The target was the bacterial 3-deoxy-D-manno-octulosonate 8-phosphate phosphatase KdsC: MQNILAKAARLKLLILDVDGVLTDGRLFFDNQGVEYKCFHARDGHGIKLLRQTGVEVAVISGRKSNSVALRMKNLGITHVYQGHENKIMAFEELIQTLAIDPVQAGHVGDDLLDLPIMSRVGLAIAVEDANFAVKQRAHWCTTLPGGQGAVREVCDLIMQAQGTFAGVLEGYLS

The starting design was a 65-residue minibinder with two helices: MTVAEKVEIFKEVYEQMFAQMGKNFSEEDKAEQMKKYAEQFKKFVERQKRRERRRRDRRDRRDRR

Backbone model:
């Protein structure tokens, strides 16, 4: 009896984990300890389109990474919380700053750190390759794995549920 | 591009996206999505017809001058 499209239609905010959601969860280091992350371009495009429809996008990550900061700046995302093992404090600040009800927030996660936020949001989403416990608690699981278009899939779902996808598609038809 | 061509592209893209995403939806969600699609499609077609009429009217006025 869950209506995923009804839950997505209410969203004013989409909250994303980074590792395992915007990336495939692998960590790359060189011999100098420089860390690299691989982001999917289609996720970025989906985020930009979703934000253009008026849904805010935010990032809450347990890890701290300069490459995440640079990527989010490139995407125009201003609500970035890094280094938060207790993601609830970041979530509560974000909700308060945006003056929204938790039921109007969605979250995409992949691992145990995400469970506290997932239990509070109106739409909890797990990527296809998420931890079993996270998938069990999610309202919906993507068909694509983290870092391979899962976030684009979520952006498209929200735009479809809110009736804004048609306008986006129409803008590309000449 | 003609209104007919835009309508066909819109239909094809939307139906393919729905089919791909719908693999994880319940039958209840699928039925609601089909209802939303029908509404959005009708509105899209009407907007395209209205835009074509406006273009034709502008052309007709220029041609008379």
């Amino acid at each position: 009896m869950q209506n995923i499209l009804a839950k997505a239609a209410r969203l004013k905010l989409l909250i994303l984990d980074v590792d395992g959601v915007l990336t495939d969860g692998r960590l790359f280091f060189d011999n100098q300890g420089v860390e690299y992350k691989c982001f999917h371009a289609r996720d970025g495009h989906g985020i930009k389109l979703l934000r253009q429809t008026g849904v805010e996008v935010a990032v809450i990550s347990g890890r701290k990474s300069n490459s995440v900061a640079l990527r989010m700046k490139n995407l125009g995302i201003t609500h970035v919380y890094q280094g938060h093992e207790n993601k609830i404090m970041a979530f509560e600040e974000l909700i308060q700053t945006l003056a929204i009800d938790p039921v109007q927030a969605g979250h995409v996660g992949d691992d145990l750190l995400d469970l506290p936020i997932m239990s509070r949001v109106g739409l909890a989403i797990a990527v296809e390759d998420a931890n079993f416990a996270v998938k069990q608690r999610a309202h919906w699981c993507t068909t694509l794995p983290g870092g391979q278009g899962a976030v684009r899939e979520v952006c498209d779902l929200i735009m479809q549920a809110q009736g804004t996808f048609a306008g986006v598609l129409e803008g590309y038809l000449s | 591009m003609t209104v007919a061509e835009k309508v066909e592209i819109f239909k094809e893209v939307y139906e393919q996206m729905f089919a791909q995403m719908g693999k994880n939806f319940s039958e209840e969600d699928k039925a609601e999505q089909m209802k939303k699609y029908a509404e959005q499609f009708k509105k899209f077609v009407e907007r395209q017809k209205r835009r074509e009429r406006r273009r034709r009217d502008r052309r007709d006025r220029r041609d008379r001058r």

The site brought together the target's Asn3, Ile4 and Leu5, a loop from Trp140 to Thr143, and a mostly helical stretch from Glu153 to Ser174. Below, residues numbered 140 and above are the target's, and the rest are the binder's unless stated.

Nothing was measured in a lab: every structure was computed, and every effect was judged from a predicted interface. Each mutant was compared with the parent sequence, the best design up to that point.

## Mutant 1

The first swap was Arg59→Asn, in helix 2. The starting design had no reliable pose, so the arginine had no known partner. The result was a predicted gain, and the swap was kept. Asn59 made no lasting contact with the target, leaving the gain unexplained.

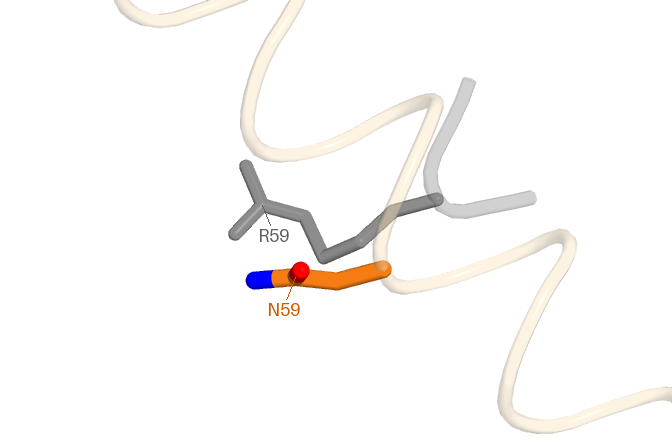
Arg59→Asn, with the old side chain gray and the new one orange; target residues, blue in these close-ups, were too distant to draw. The close-ups each come from a single predicted structure, whose polar contacts are dashed; the discussion ignores those that don't recur across predictions.

## Mutant 2

Val13→Ile enlarged a helix 1 residue that rested against Leu169. A predicted loss followed, and valine stayed. The mutant could not be placed with confidence; perhaps the extra methyl group crowded a snug contact.

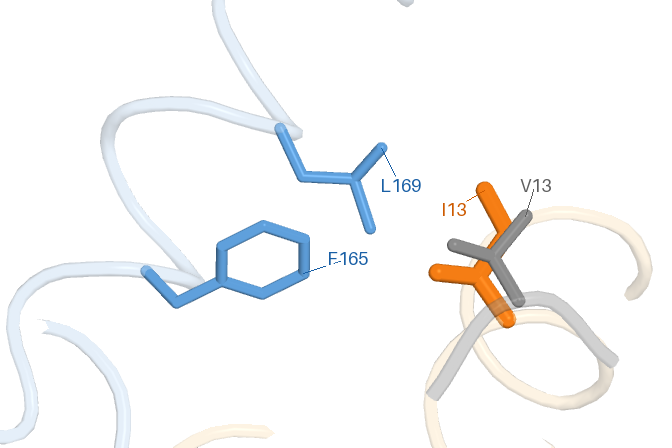
Val13→Ile beside the target's Phe165 and Leu169.

## Mutant 3

Phe10→Tyr in helix 1 came with Lys36→Val and Arg51→Lys in helix 2. Phe10 had packed against Ala166, Leu169 and Leu173, Lys36 had hydrogen-bonded to the Ala161 backbone, and Arg51 had lacked a steady partner.

They gave a predicted gain, and all were carried forward. Tyr10 kept Ala166 and Leu169, Val36 grazed the target's Leu5 and Gln160, and Lys51 formed a salt bridge with Glu170. That charge pairing may have helped, though no swap was tested alone.

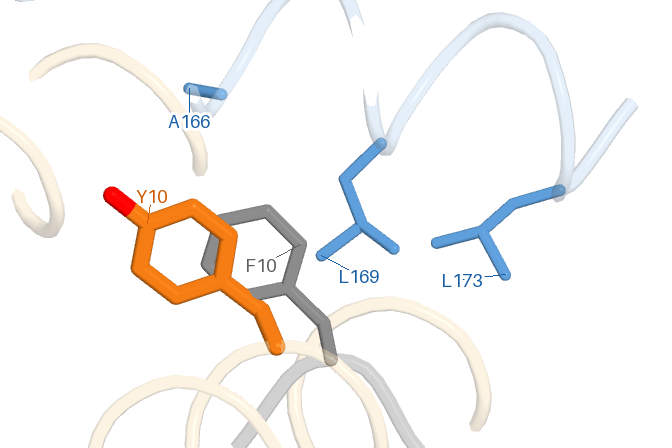
Phe10→Tyr with the target's Ala166, Leu169 and Leu173.

## Mutant 4

Tyr10→Leu replaced the ring lying against Ala166 and Leu169. The predicted loss was large, so tyrosine remained. No dependable pose emerged, possibly because, in this parent sequence, the smaller leucine covered too little of the hydrophobic patch.

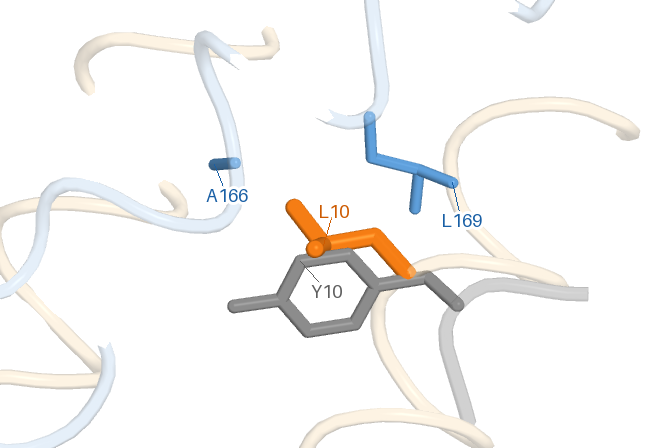
Tyr10→Leu near the target's Ala166 and Leu169.

## Mutant 5

Tyr10→Leu returned, with Met21→Trp in helix 1 and Phe25→Met in the loop. Tyr10 had touched Ala166 and Leu169; Met21, Trp140, Asp156 and Leu157; and Phe25, Trp140 and Leu157.

This was a large predicted gain, and the mutant became the parent sequence. Leu10 touched Ala166, while Met25 lay against Trp140 and the target's Ile4. Trp21 made a backbone hydrogen bond to Trp140 and spread across Trp140, Glu153, Asp156, Leu157 and Gln160. Since leucine alone had fared badly, the broad indole and flexible methionine probably compensated, though their shares could not be separated.

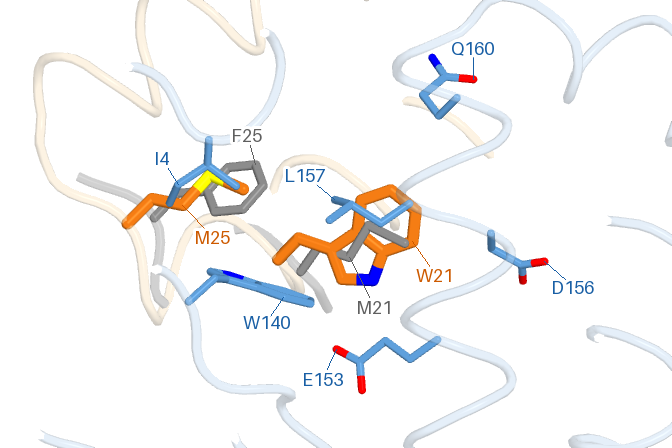
Met21→Trp and Phe25→Met among the target's Ile4, Trp140, Asp156 and Leu157.

## Mutant 6

Gln40→Asn shortened a helix 2 side chain that lay against Gly163. It earned a predicted gain and was retained. Asn40 hydrogen-bonded to both the backbone and side chain of Gln160, suggesting that the shorter reach positioned its amide better.

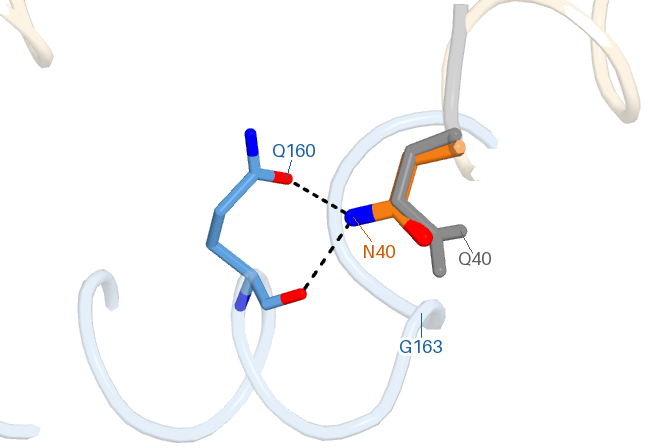
Gln40→Asn with the target's Gln160 and Gly163.

## Mutant 7

Lys6→Met altered a helix 1 residue that packed against Glu170 and Leu173 and formed a salt bridge with Glu170. A large predicted loss ruled it out, and the pose became uncertain. Methionine offered similar length without charge, so the salt bridge probably mattered.

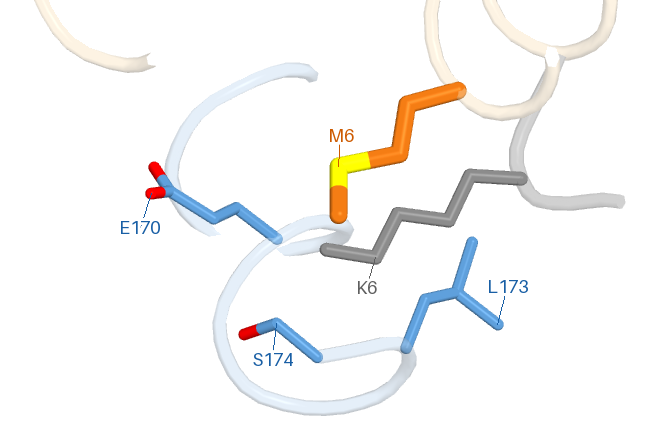
Lys6→Met near the target's Glu170, Leu173 and Ser174.

## Mutant 8

Tyr14→Arg, Asn24→Phe and Arg47→Glu spanned both helices. Tyr14 had touched Gln160, Asn24 had hydrogen-bonded to the backbone of Cys141 and Thr142, and Arg47 had paired with Glu170.

The set was dropped after a large predicted loss, with no reliable pose. Phenylalanine's ring could not replace those hydrogen bonds, and Glu47 would probably repel Glu170, but the blame could not be divided.

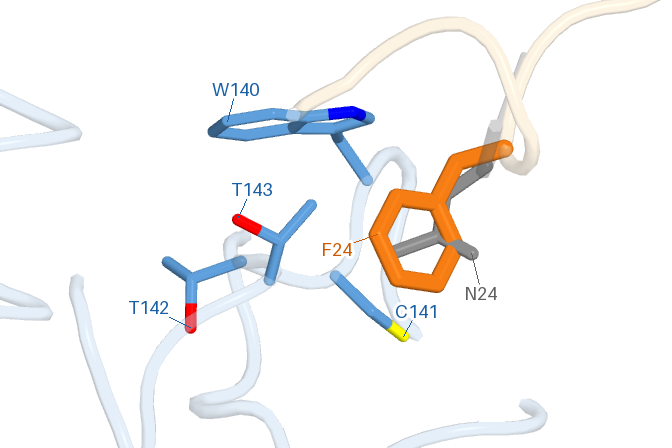
Asn24→Phe, overlaid on the parent's pose, beside the target's Trp140 to Thr143.

## Mutant 9

Gln16→Arg changed a helix 1 residue with no regular target partner. The prediction was essentially unchanged, and glutamine stayed. Arginine found no partner either, which probably explained the tolerance, although Met1 lost its backbone hydrogen bond with Ser174.

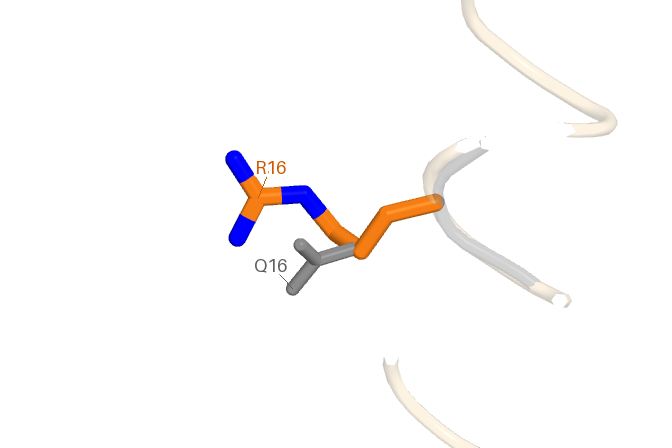
Gln16→Arg, with no target residue near enough to draw.

## Mutant 10

Leu10→Gln, Met25→Gly and Lys51→Trp came together. Leu10 had touched Ala166, Met25 the target's Ile4 and Trp140, and Lys51 had paired with Glu170.

Their predicted loss was large, and none was kept. The binder had no settled position, plausibly because it had surrendered hydrophobic packing and a salt bridge at once.

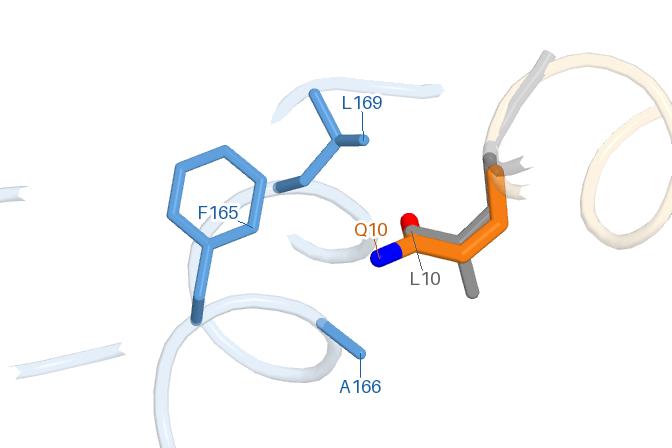
Leu10→Gln, overlaid on the parent's pose, near the target's Phe165, Ala166 and Leu169.

## Mutant 11

Asp29→Pro, Tyr37→Asp and Gln48→Glu all fell in helix 2. Asp29 had touched the target's Asn3 and Ile4, hydrogen-bonding to the latter's backbone. Tyr37 had leaned on Gln160, and Gln48 had hydrogen-bonded to Glu170.

Here came a large predicted loss, and the parent sequence stood. No pose was trustworthy. Proline lacked aspartate's hydrogen-bonding side chain, and the new acids may have suited this acidic surface poorly.

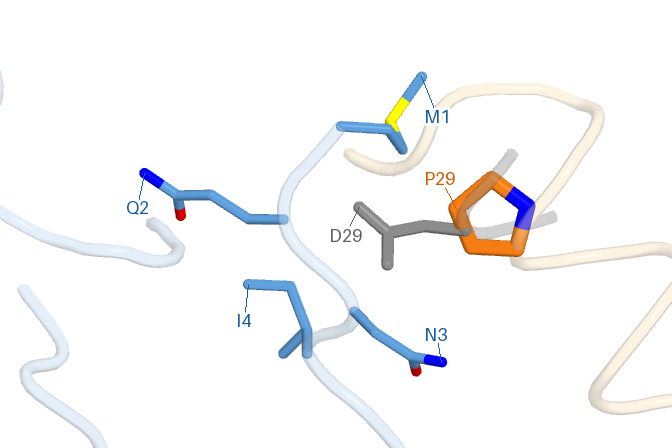
Asp29→Pro beside the target's Met1, Gln2, Asn3 and Ile4.

## Mutant 12

Asp29→Pro was next combined with Tyr37→Val and Asn40→Asp. Asp29 had held the target's Asn3 and Ile4, while Tyr37 and Asn40 had engaged Gln160.

This mutant was discarded as a large predicted loss, again without a dependable pose. Aspartate could not donate hydrogen bonds as Asn40 could, although the recurring proline was also a suspect.

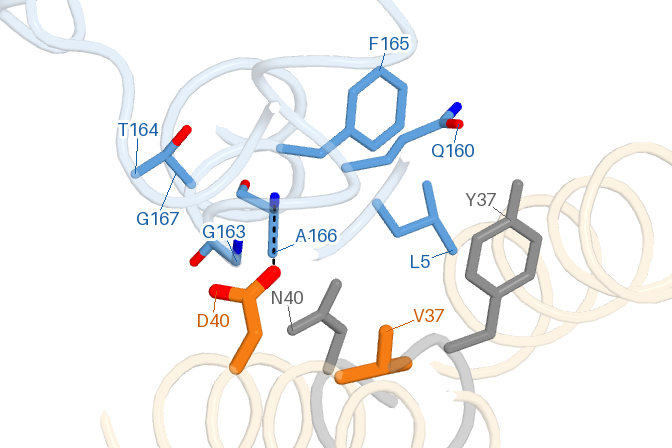
Asn40→Asp and Tyr37→Val near the target's Leu5, Gln160 and Gly163.

## Mutant 13

Tyr14→Gln replaced a helix 1 ring resting on Gln160. It was predicted to be about neutral and was not adopted. Gln14 only brushed Gln160, while Leu10 picked up Phe165 and Leu169, and Trp21 hydrogen-bonded to Glu153. The ring appeared dispensable, perhaps because its neighbors adjusted.

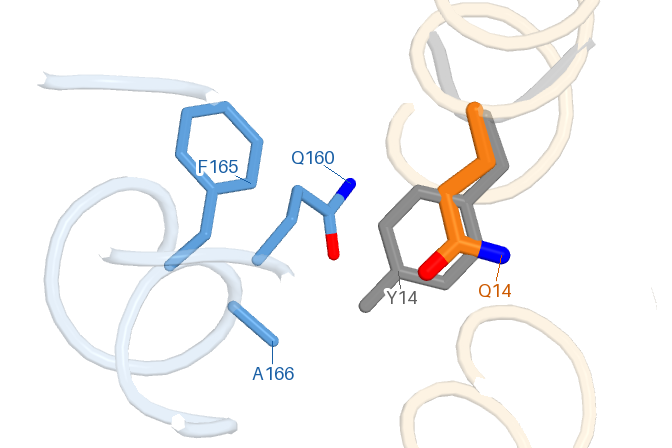
Tyr14→Gln with the target's Gln160, Phe165 and Ala166.

## Mutant 14

Trp21→His joined Glu32→Tyr and Arg47→Lys. Trp21 had covered the patch around Trp140 and Leu157, Glu32 had hydrogen-bonded to the target's Asn3, and Arg47 had paired with Glu170.

A large predicted loss left the parent sequence in place. With no reliable pose to inspect, histidine's smaller, more polar ring was a plausible but unproven cause.

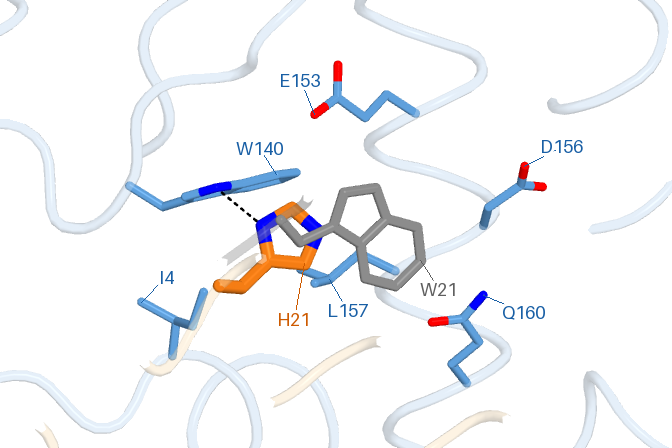
Trp21→His among the target's Trp140, Glu153, Asp156, Leu157 and Gln160.

## Mutant 15

Met17→Lys put a charge in helix 1 where methionine had packed against Gln160 and Phe165. The predicted loss was large, so methionine stayed. Lys17 still touched Phe165 and formed a salt bridge with Asp156, but it left Gln160, and Gln20 lost its hydrogen bond to Thr143. The salt bridge apparently could not repay the cost of placing charge in a packed spot.

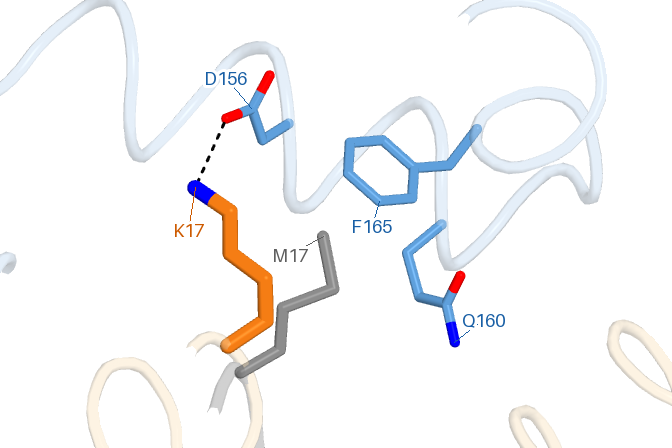
Met17→Lys with the target's Asp156, Gln160 and Phe165.

## Mutant 16

Met17→Lys reappeared with Trp21→Tyr and Gln48→Val. Met17 had touched Gln160 and Phe165, Trp21 the patch around Trp140, and Gln48 had hydrogen-bonded to Glu170.

They too were set aside as a large predicted loss. Lys17 again paired with Asp156. Tyr21 kept Trp140 and Glu153 but lost Asp156, Leu157 and Gln160, and Val48 touched Glu170 without hydrogen bonding. Lys17 alone might have accounted for the result.

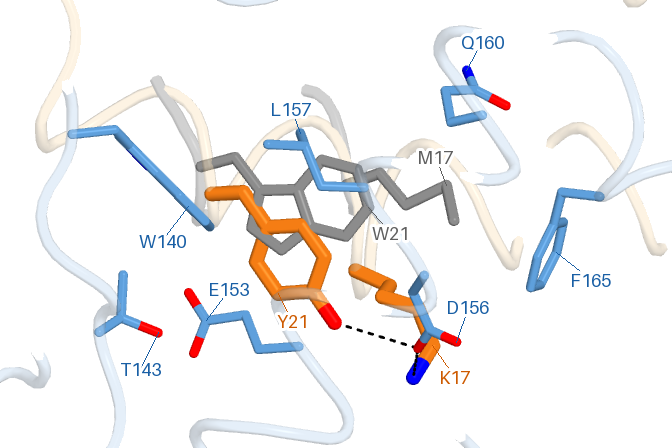
Trp21→Tyr and Met17→Lys near the target's Trp140, Glu153, Asp156 and Phe165.

## Mutant 17

Tyr14→Leu, Gln20→Arg and Phe44→Leu involved both helices. Tyr14 had touched Gln160, Gln20 had hydrogen-bonded to Thr143, and Phe44 had lain against Ala166 and Glu170.

The outcome was a large predicted loss, and none was retained. The binder shifted: neither leucine held a contact, Arg20 merely skimmed Glu153 and Gln160, and Trp21 lost its hydrogen bond to Trp140. The original residues may jointly have fixed the binder's orientation.

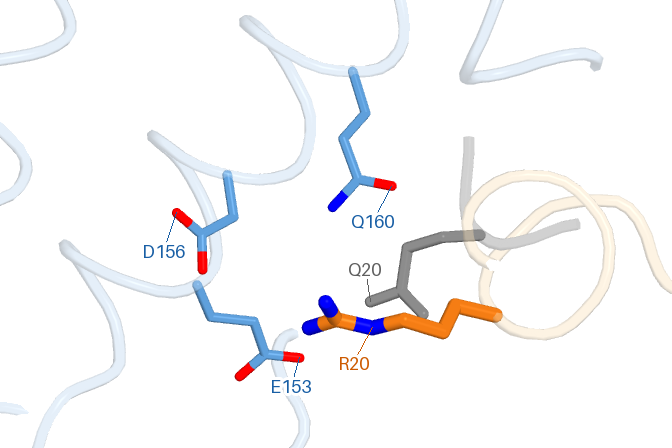
Gln20→Arg, with the parent binder overlaid on the new pose, near the target's Glu153, Asp156 and Gln160.

## Mutant 18

Met25→Glu in the loop accompanied Arg47→Leu and Gln48→His. Met25 had nestled against the target's Ile4 and Trp140, while Arg47 and Gln48 had engaged Glu170.

None survived the large predicted loss, and the pose was uncertain. Putting charge against a hydrophobic patch and removing a salt bridge could both have contributed.

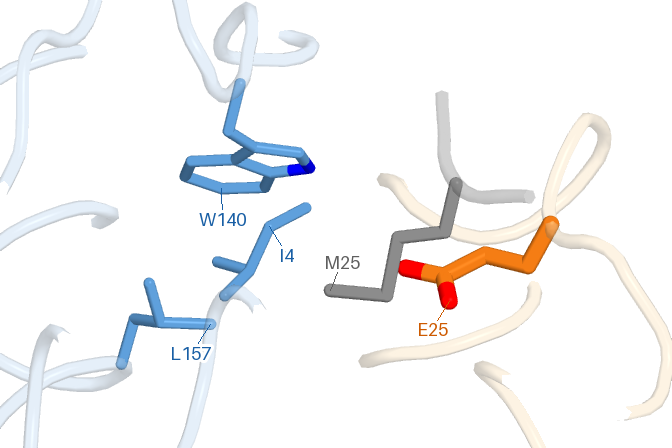
Met25→Glu, overlaid on the parent's pose, beside the target's Ile4, Trp140 and Leu157.

## Mutant 19

Tyr14→Gln was combined with Tyr37→Leu and Gln48→Val. Both tyrosines had rested on Gln160, and Gln48 had hydrogen-bonded to Glu170.

A predicted loss meant the parent sequence stayed. Gln14 hydrogen-bonded to Gln160, but Leu37 lost steady contact and Val48 scarcely reached Glu170. Because Tyr14→Gln alone had been neutral, the helix 2 swaps were the likelier cause.

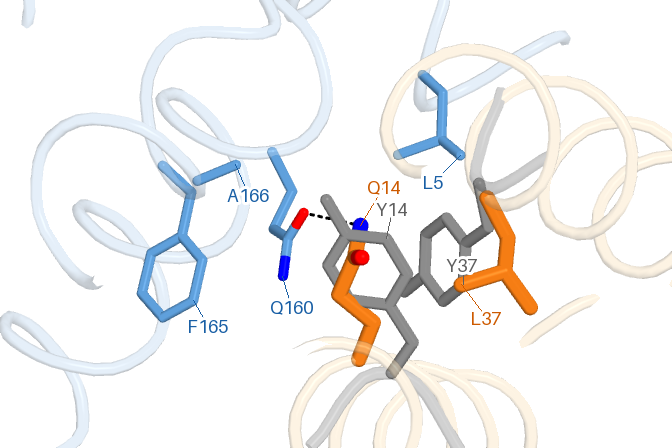
Tyr14→Gln and Tyr37→Leu near the target's Leu5, Gln160 and Phe165.

## The best design and the target's preferences

The best design was mutant 6: MTVAEKVEILKEVYEQMFAQWGKNMSEEDKAEQMKVYAENFKKFVERQKRKERRRRDRNDRRDRR

It carried Phe10→Leu, Met21→Trp, Phe25→Met, Lys36→Val, Gln40→Asn, Arg51→Lys and Arg59→Asn. With a confidently modelled interface, it was a large predicted gain over the start.

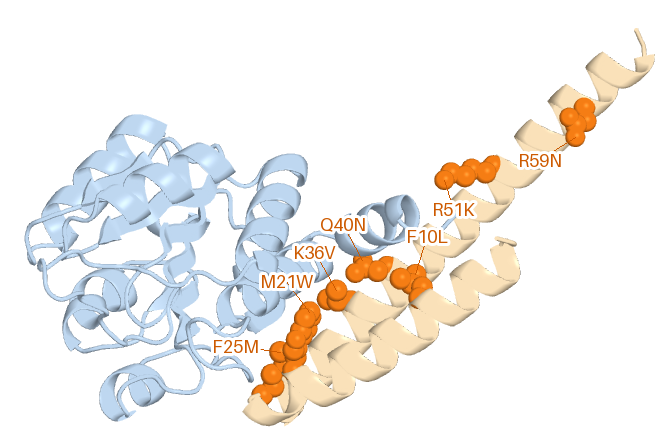
The final complex, with the target pale blue, the binder pale orange and side chains that differ from the start as orange spheres.

The predictions favored a broad aromatic at binder position 21, over Trp140 and Leu157, with methionine beside it at 25. Along the patch from Phe165 to Leu169, they favored nonpolar residues: Leu10 (given Trp21 and Met25), Val13, Met17 and Phe44.

Around Glu170 they favored positive charge, most clearly Lys6, supported by Arg47, Lys51 and the neutral amide of Gln48. Asn40 suited Gln160, with Tyr37 alongside. Gln20 and Asn24 hydrogen-bonded to the Cys141 to Thr143 loop, and Asp29 and Glu32 to the target's N-terminal end, though these were only changed in groups. Position 14 tolerated glutamine, and 16 arginine.

The predictions disfavored losing the charge at 6, enlarging Val13 and placing lysine at 17, even with a new salt bridge. Less certainly, they argued against smaller rings at 21, proline at 29 and acids facing Glu170.